Nanobody substitutions against a YkgJ family cysteine cluster protein

The target is a YkgJ family cysteine cluster protein, or possibly one domain of it. Its site includes a helix ending at Y130, the following loop at N131 and K132, and nearby strand residues such as E104 and I106.

Target sequence: MTDFVPSNDYRECGDCNMCCQGFLPANIHGYQMMQGIPCHFAKNDSVGCGGCTIYEDRPQLCRAFECVWKTSPQVIPEWMQPNKSGVILSAREDKNEQTGEVYEYINMKETFEPVSAQVLNQVLRTCMHYNKNLEYEVNGSWFYHGNGDWINYHVERYGGQKVPGGNMPENQLNQQIIAHGAAEVSE

Starting nanobody: QVQLVESGGGSVQPGESLRLSCQASGRISSMSSMAWYRQAPGKQRELVARINSYGLIEYGDSAWGRFTISRDNTRNTVYLQMTSLNVEDTAVYYCNGLEKIPGTFFGYDEYWGRGTQVTVSS

Backbone model:
Amino acid sequence: MTDFVPSNDYRECGDCNMCCQGFLPANIHGYQMMQGIPCHFAKNDSVGCGGCTIYEDRPQLCRAFECVWKTSPQVIPEWMQPNKSGVILSAREDKNEQTGEVYEYINMKETFEPVSAQVLNQVLRTCMHYNKNLEYEVNGSWFYHGNGDWINYHVERYGGQKVPGGNMPENQLNQQIIAHGAAEVSE
Amino acid sequence: QVQLVESGGGSVQPGESLRLSCQASGRISSMSSMAWYRQAPGKQRELVARINSYGLIEYGDSAWGRFTISRDNTRNTVYLQMTSLNVEDTAVYYCNGLEKIPGTFFGYDEYWGRGTQVTVSS
């Protein structure tokens, strides 16, 4: 069996509305959604449960966004639903315009709580298995796992910010340290 | 479309080393990853090691510290260097390859070799 069957096997959001809780800033019908200010049209739930009160009248931005948990049920386990895992996974792509090299990566966005080691380990194993780069945030610091050229490219263009180097905050993820150039798993 | 052929299996004594090879009929440089799996009698197939196109390596718990995966794109071959072998390493070892399906984010075609027997016995 192939690993991926796209749109016909999508999950339904169920009781999750984490993408509407302000972690993905947007203007929705004139109301701003941003950190600390959830979407005006999200049903009331402090943990990102419930749905959209205007679902059938969503603007194109909302119709076009689908998190990786929803689009990839054969890849992302059910328990990783964003309102349960506390993270939103987005599929993204970088292209180096000079070389034409294309890098696929996952962005993992923390929501209400810092990411747990269990959740981070699951995402990293998934990225390693499917040959995907990973960008994620912990306490406002950005971390990168994957292809060394992609990490350098990404940091140069977007990172004018923090570089994860050897002083990265750790949820004790030995795979990330090893993946940058080593064959061994450290304790 | 891609054929994977393992070689290098055989019988050895505990503590000895073996090097397995997997020759691909297509270019391994186009594969998203190559891996070695093993299956002992009565057990489920388990990952031994995986190396992706970026050189990132995942080792299974049983292989860590003793086995090394590598690839040689010029010889179109993936290797598993096994050291400090013990009787629990007795299994059929399988080569595996994943080839990305264009136009998908997570889609891949999967290829398996027929396996090579490794026997560790005193």

All structures and binding changes here come from computer prediction, not measurement. Numbering runs sequentially along each chain, without an antibody scheme. Substitutions are always in the nanobody, and the residues it touches are the target's. Each mutant is made from and compared with the working design, the best so far.

The first mutant combines S32L in CDR1, L56F in CDR2 and F105M in CDR3. S32 rests on the target's N131 and L56 on A179, while F105 lies against A91, E104, I106 and K132. Is complex formation predicted to be favoured or disfavoured?

Result: Strongly disfavoured. The model finds no reliable placement. Flexible methionine may fill the site less well than a flat ring, though either bulkier replacement could also be responsible.

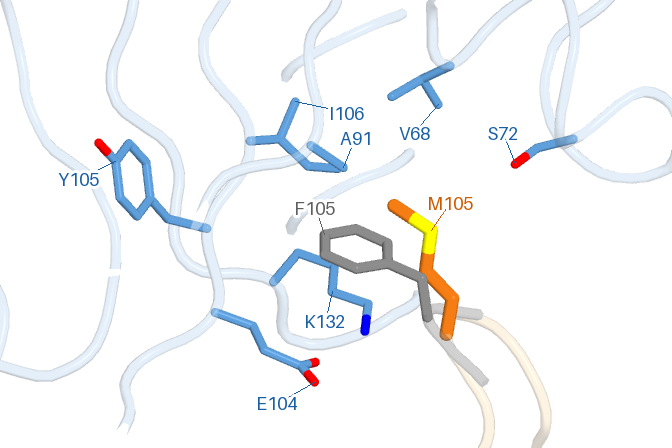
F105M near the target's A91, E104, I106 and K132, with the old side chain gray, the new one orange and target residues blue. These views use one predicted model apiece and draw its polar contacts as dashes; the text counts only contacts that most of the models share.

Consider S32D with L98H and Y108G in CDR3. S32 touches the target's N131, L98 grazes H129, and Y108 leans on Y130. Is this mutant predicted to retain less affinity than the working design?

Result: No, it holds more, and becomes the working design. The nanobody shifts: D32 meets Y130 and N131, H98 lies against H129 and Y130, and G108 has no lasting contact. The nanobody's S33 gains a hydrogen bond to the backbone of H129, and its E110 also bonds to H129. Removing the tyrosine may let polar groups settle around the helix end, but no substitution can be credited alone.

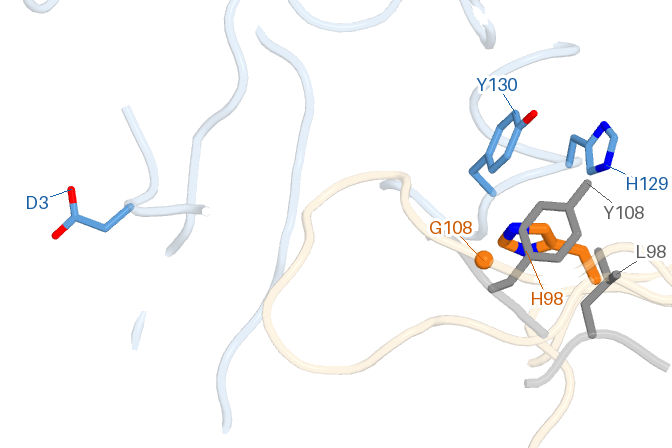
Y108G and L98H beside the target's H129 and Y130.

Take D32G, Y54N and G103S. D32 contacts the target's Y130 and N131, and G103 skims F4. Y54, in CDR2, bonds to the backbone of N131 and covers G146 and N147. Which way does predicted affinity shift?

Result: Steeply downward, with no dependable pose. Shrinking residues 32 and 54 probably removes support around N131.

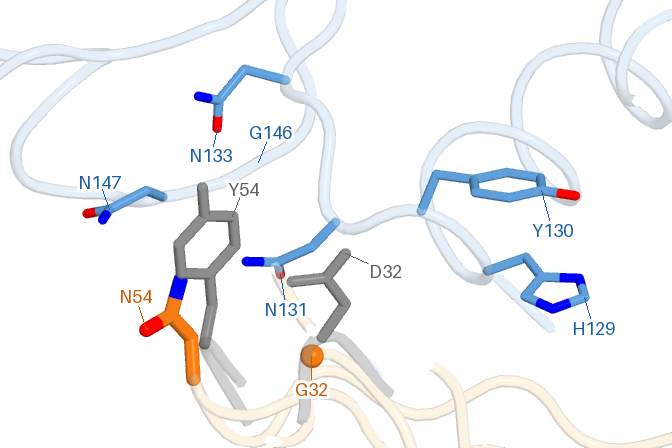
Y54N and D32G, overlaid on the earlier pose, near the target's Y130, N131 and N147.

Another mutant carries D32S, S53R and T104E. D32 sits against the target's Y130 and N131, S53 hydrogen-bonds to N131, and T104 brushes F4 and E104. Do these substitutions favour or disfavour the modelled complex?

Result: They disfavour it greatly, and its arrangement is uncertain. The new glutamate could repel the target's E104, and serine may lose the Y130 contact.

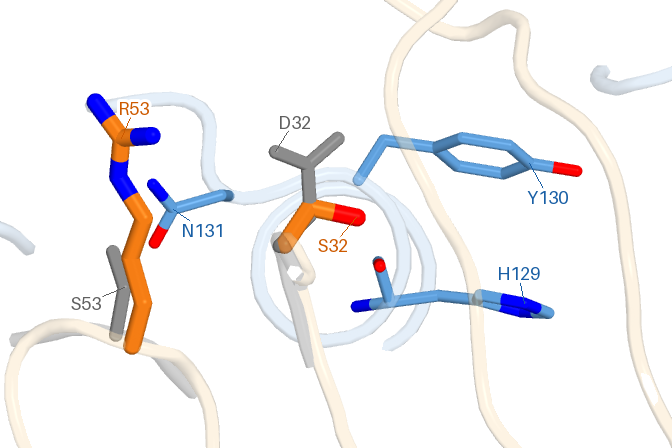
D32S and S53R, overlaid on the earlier pose, beside the target's H129, Y130 and N131.

Now take S33T, Y54E and G55S. S33 bonds to the backbone of the target's H129, Y54 spans N131, G146 and N147, and G55 just reaches E184. Does this mutant retain less predicted affinity?

Result: Yes, far less, and no convincing complex emerges. Glutamate may be a poor stand-in for a broad ring, and threonine's extra methyl could crowd H129.

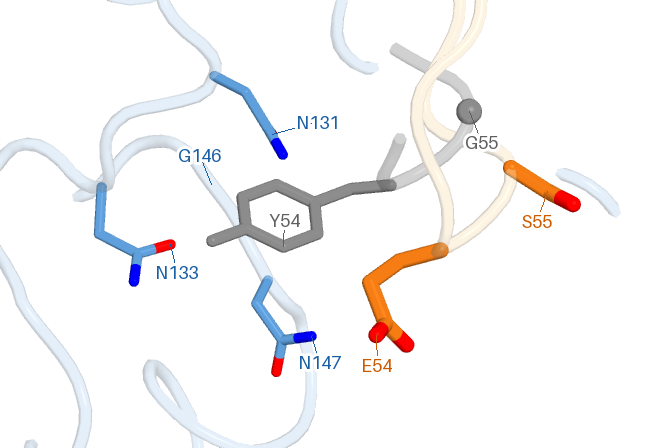
Y54E and G55S near the target's N131, N133, G146 and N147.

Consider I57T, E58M and F106D. In CDR2, I57 grazes the target's M128 and I177, and E58 forms a salt bridge with R125. In CDR3, F106 nestles among V68, S72, V75, I106, Y130 and K132. Predict the direction of the affinity change.

Result: Downward; affinity likely drops sharply. The pose is unresolved. Burying aspartate among largely nonpolar neighbours is probably costly, and methionine cannot keep the salt bridge.

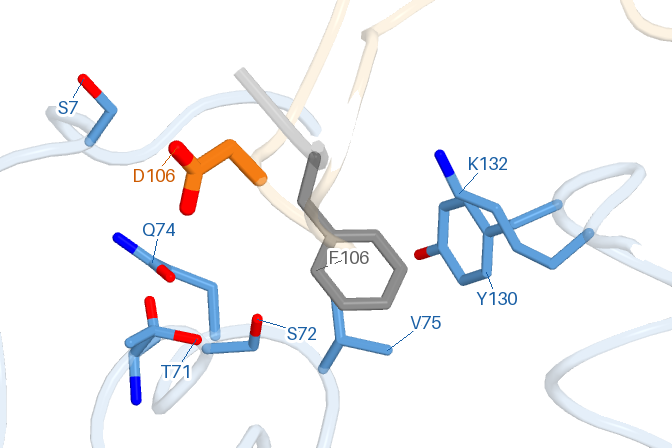
F106D near the target's S72, V75, Y130 and K132.

Take S53R, L56N and I101T. S53 hydrogen-bonds to the target's N131, L56 rests on M128 and G146, and I101 in CDR3 has no regular partner. Is complex formation predicted to be favoured or disfavoured?

Result: Favoured, and all of these substitutions enter the working design. The nanobody shifts again. R53 bonds to N131 through its backbone, N56 lies against M128 and H145, and T101 still has no steady partner. The nanobody's Y54 now uses its own backbone to bond to N131 and also reaches K132, while its N52 settles against N131. The salt bridge to the target's R125 is lost. A closer CDR2 fit may explain the gain. S53R also appeared in a losing mutant, so its companions evidently matter.

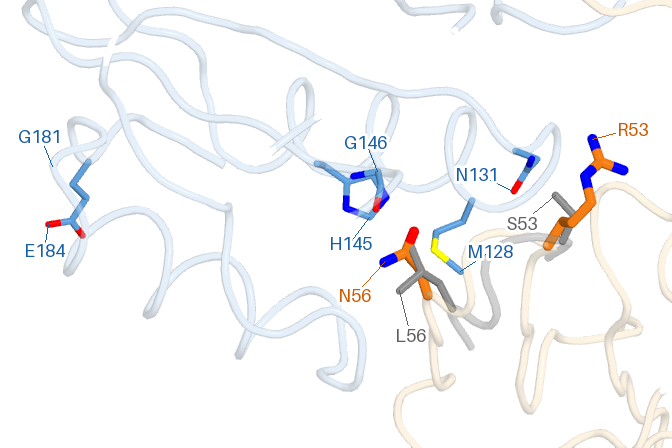
L56N and S53R beside the target's M128, N131, H145 and G146.

This mutant has R50M in CDR2, with F105Y and E110R in CDR3. R50 lies on the target's M128 and H129, F105 fits against the strands at A91 and E104 to I106, and E110 bonds to H129. Is it expected to retain less affinity?

Result: Yes, much less, without a trustworthy pose. The added hydroxyl may not fit, while reversing the charge at 110 could disrupt the bond to H129.

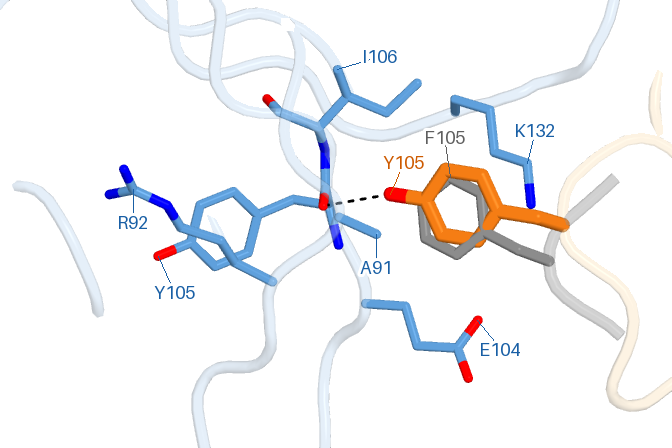
F105Y among the target's A91, E104, Y105, I106 and K132.

Consider N56H, E58H and F105L. N56 touches the target's M128 and H145. E58 contacts M128 and pairs backbones with G166, and F105 sits between the strands and K132. Which way does computed affinity move?

Result: Far downward, and the model cannot settle on a pose. Leucine keeps the hydrophobicity but loses the ring, suggesting that shape matters at 105, although the histidines may contribute.

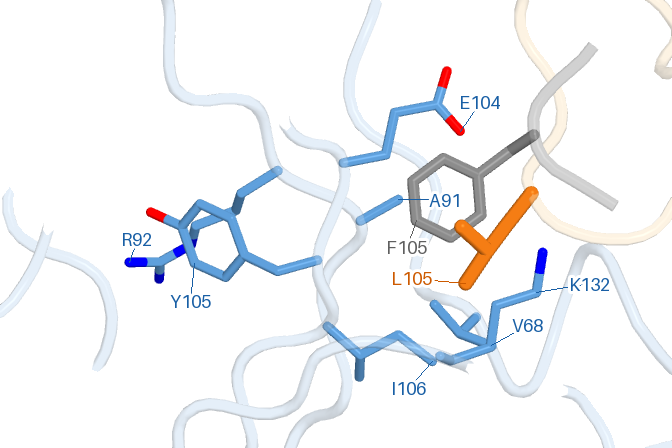
F105L near the target's A91, E104, I106 and K132.

Now combine D32S, I57A and H98L. D32 meets the target's Y130 and N131, I57 pairs backbones with N167, and H98 lies against H129 and Y130. Is the modelled complex favoured or disfavoured?

Result: Heavily disfavoured, with no clear placement. Alanine can still make a backbone bond, so undoing the earlier substitutions around Y130 is a plausible cause.

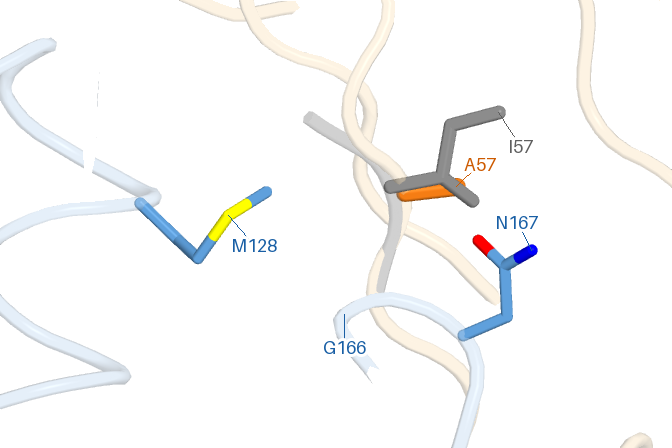
I57A, overlaid on the earlier pose, beside the target's M128, G166 and N167.

Take N52G, R53V and Y54F, all in CDR2. N52 bonds to the backbone of the target's M128, and R53 to N131. Y54 stretches across N131, K132, G146 and N147 and hydrogen-bonds to N133. Does this mutant retain less predicted affinity?

Result: Yes, far less, and its pose is unreliable. Glycine and phenylalanine both discard side-chain hydrogen-bonding groups, which this polar surface probably needs.

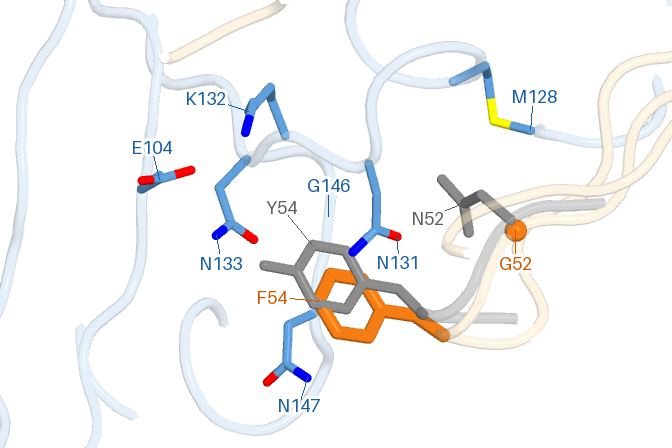
Y54F and N52G, overlaid on the earlier pose, near the target's M128, N131 and N133.

Consider R53S, I57T and T104L. The backbones of R53 and I57 bond to the target's N131 and N167 respectively, and T104 grazes the target's E104. Predict the direction in which affinity shifts.

Result: Downward; affinity likely drops a long way, though a pose remains. S53 bonds to N131, T57 only skims the region around N167, and L104 has no steady contact. The nanobody's E58 picks up N167, but its D32 leaves Y130 and its Y54 loses both K132 and the backbone bond to N131. Residues that touch through their backbones may still position the loop with their side chains.

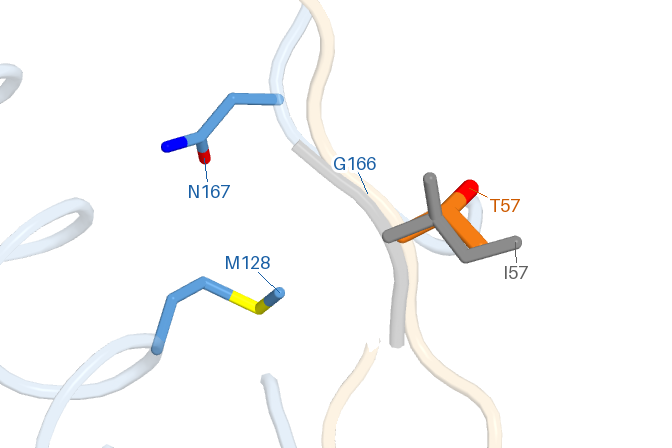
I57T beside the target's M128, G166 and N167.

Another mutant joins D32S, E58L and F106Y. D32 contacts the target's Y130 and N131, E58 meets M128 and G166, and F106 occupies the pocket lined by V68, V75, T126 and Y130. Do they favour or disfavour predicted complex formation?

Result: They strongly disfavour it, leaving no credible pose. The pocket may reject even a hydroxyl, but D32S recurs in losing mutants and could also be responsible.

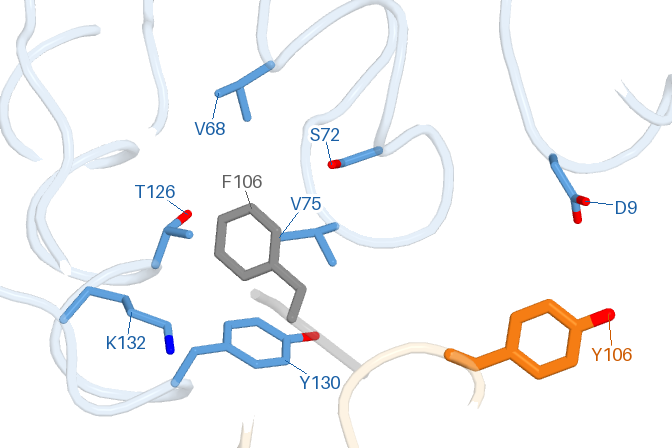
F106Y, overlaid on the earlier pose, among the target's V68, S72, V75, T126 and Y130.

Take R53F, Y54R and Y59W in CDR2. R53 and Y54 both bond to the target's N131, with Y54 also bonding to N133, while Y59 brushes N167 to P169. Is this mutant expected to retain less affinity?

Result: Yes, it retains less. The nanobody shifts, F53 hardly reaches N131, and R54 rests only on N147. W59 pairs backbones with Q176, but the nanobody's R50 leaves M128 and its framework W64 leaves M168 and P169. The new bond apparently cannot repay these losses.

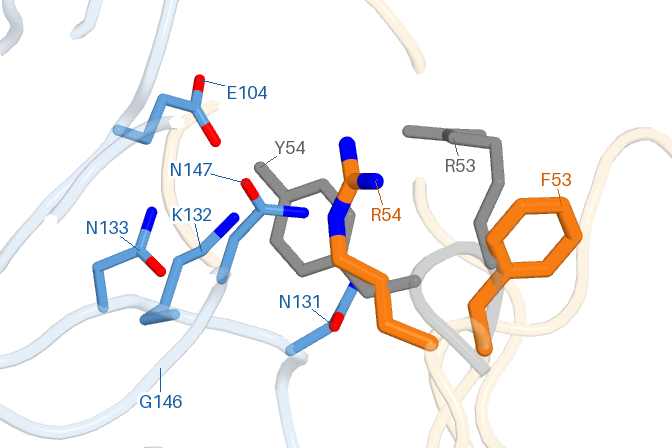
Y54R and R53F near the target's N131, K132, N133 and N147.

Consider N52Q, Y54L and E110Y. N52 bonds to the backbone of the target's M128, Y54 to N131 and N133, and E110 to H129. Which way does predicted affinity shift?

Result: Sharply downward, with no well-defined complex. Glutamine may overreach its partner, leucine lacks tyrosine's ring and hydroxyl, and residue 110 loses its carboxylate.

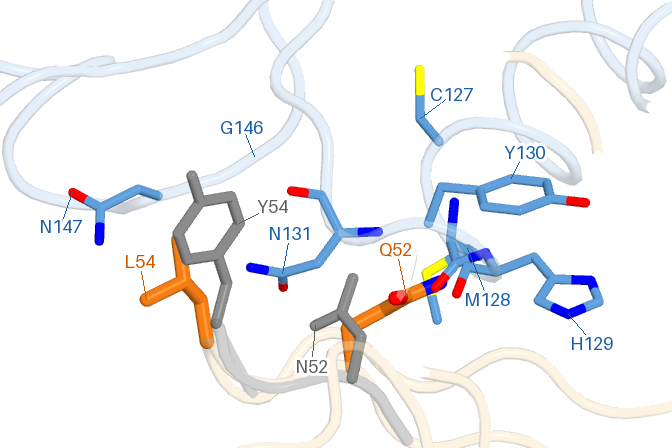
Y54L and N52Q, overlaid on the earlier pose, near the target's M128, N131 and G146.

Take M31F in CDR1 with N56S and H98L. M31 has no lasting contact, N56 touches the target's M128 and H145, and H98 rests on H129 and Y130. Is the modelled complex favoured or disfavoured?

Result: Greatly disfavoured, and its placement is uncertain. Serine may be too short to reach both neighbours, and H98L again removes a polar ring from the helix end.

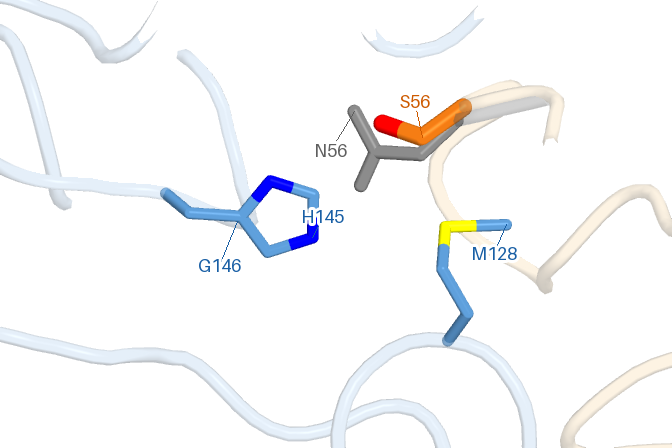
N56S, overlaid on the earlier pose, beside the target's M128, H145 and G146.

The best design overall carries S32D, S53R, L56N, L98H, I101T and Y108G. It is predicted to bind far better than the start, with moderate confidence in its interface.

Final nanobody: QVQLVESGGGSVQPGESLRLSCQASGRISSMDSMAWYRQAPGKQRELVARINRYGNIEYGDSAWGRFTISRDNTRNTVYLQMTSLNVEDTAVYYCNGHEKTPGTFFGGDEYWGRGTQVTVSS

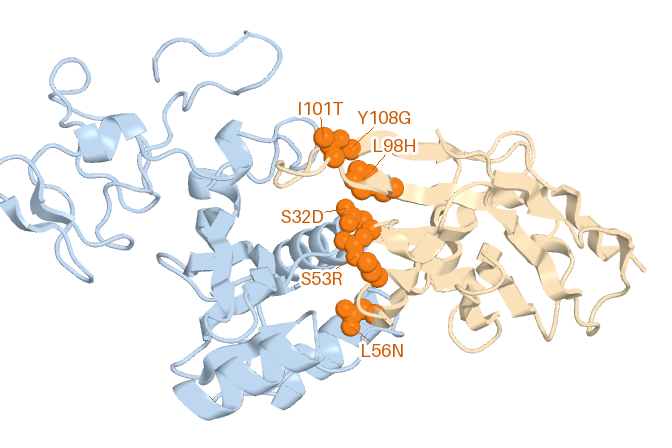
The whole final complex, with the target pale blue, the nanobody pale orange and side chains that differ from the start as orange spheres.

Because substitutions always came in groups, preferences at single positions are inferences. The predictions favour phenylalanine at nanobody positions 105 and 106, the first against the target's strands and the second in its largely nonpolar pocket near V68, V75 and Y130. Nearby, the nanobody's K100 forms a salt bridge with the target's E104.

Around the target's M128 to N133, the predictions favour polar nanobody side chains: D32, S33, R50, N52, H98 and E110, with tyrosine's ring and hydroxyl at 54. They also favour glycine at 108 and a CDR2 containing R53 and N56, with I57 and E58 pairing backbones with the target's N167 and G166. They argue against replacing Y54, F105 or F106, even conservatively, against shrinking D32 or reverting H98, and against assuming that a side chain is free to change because its contact runs through the backbone.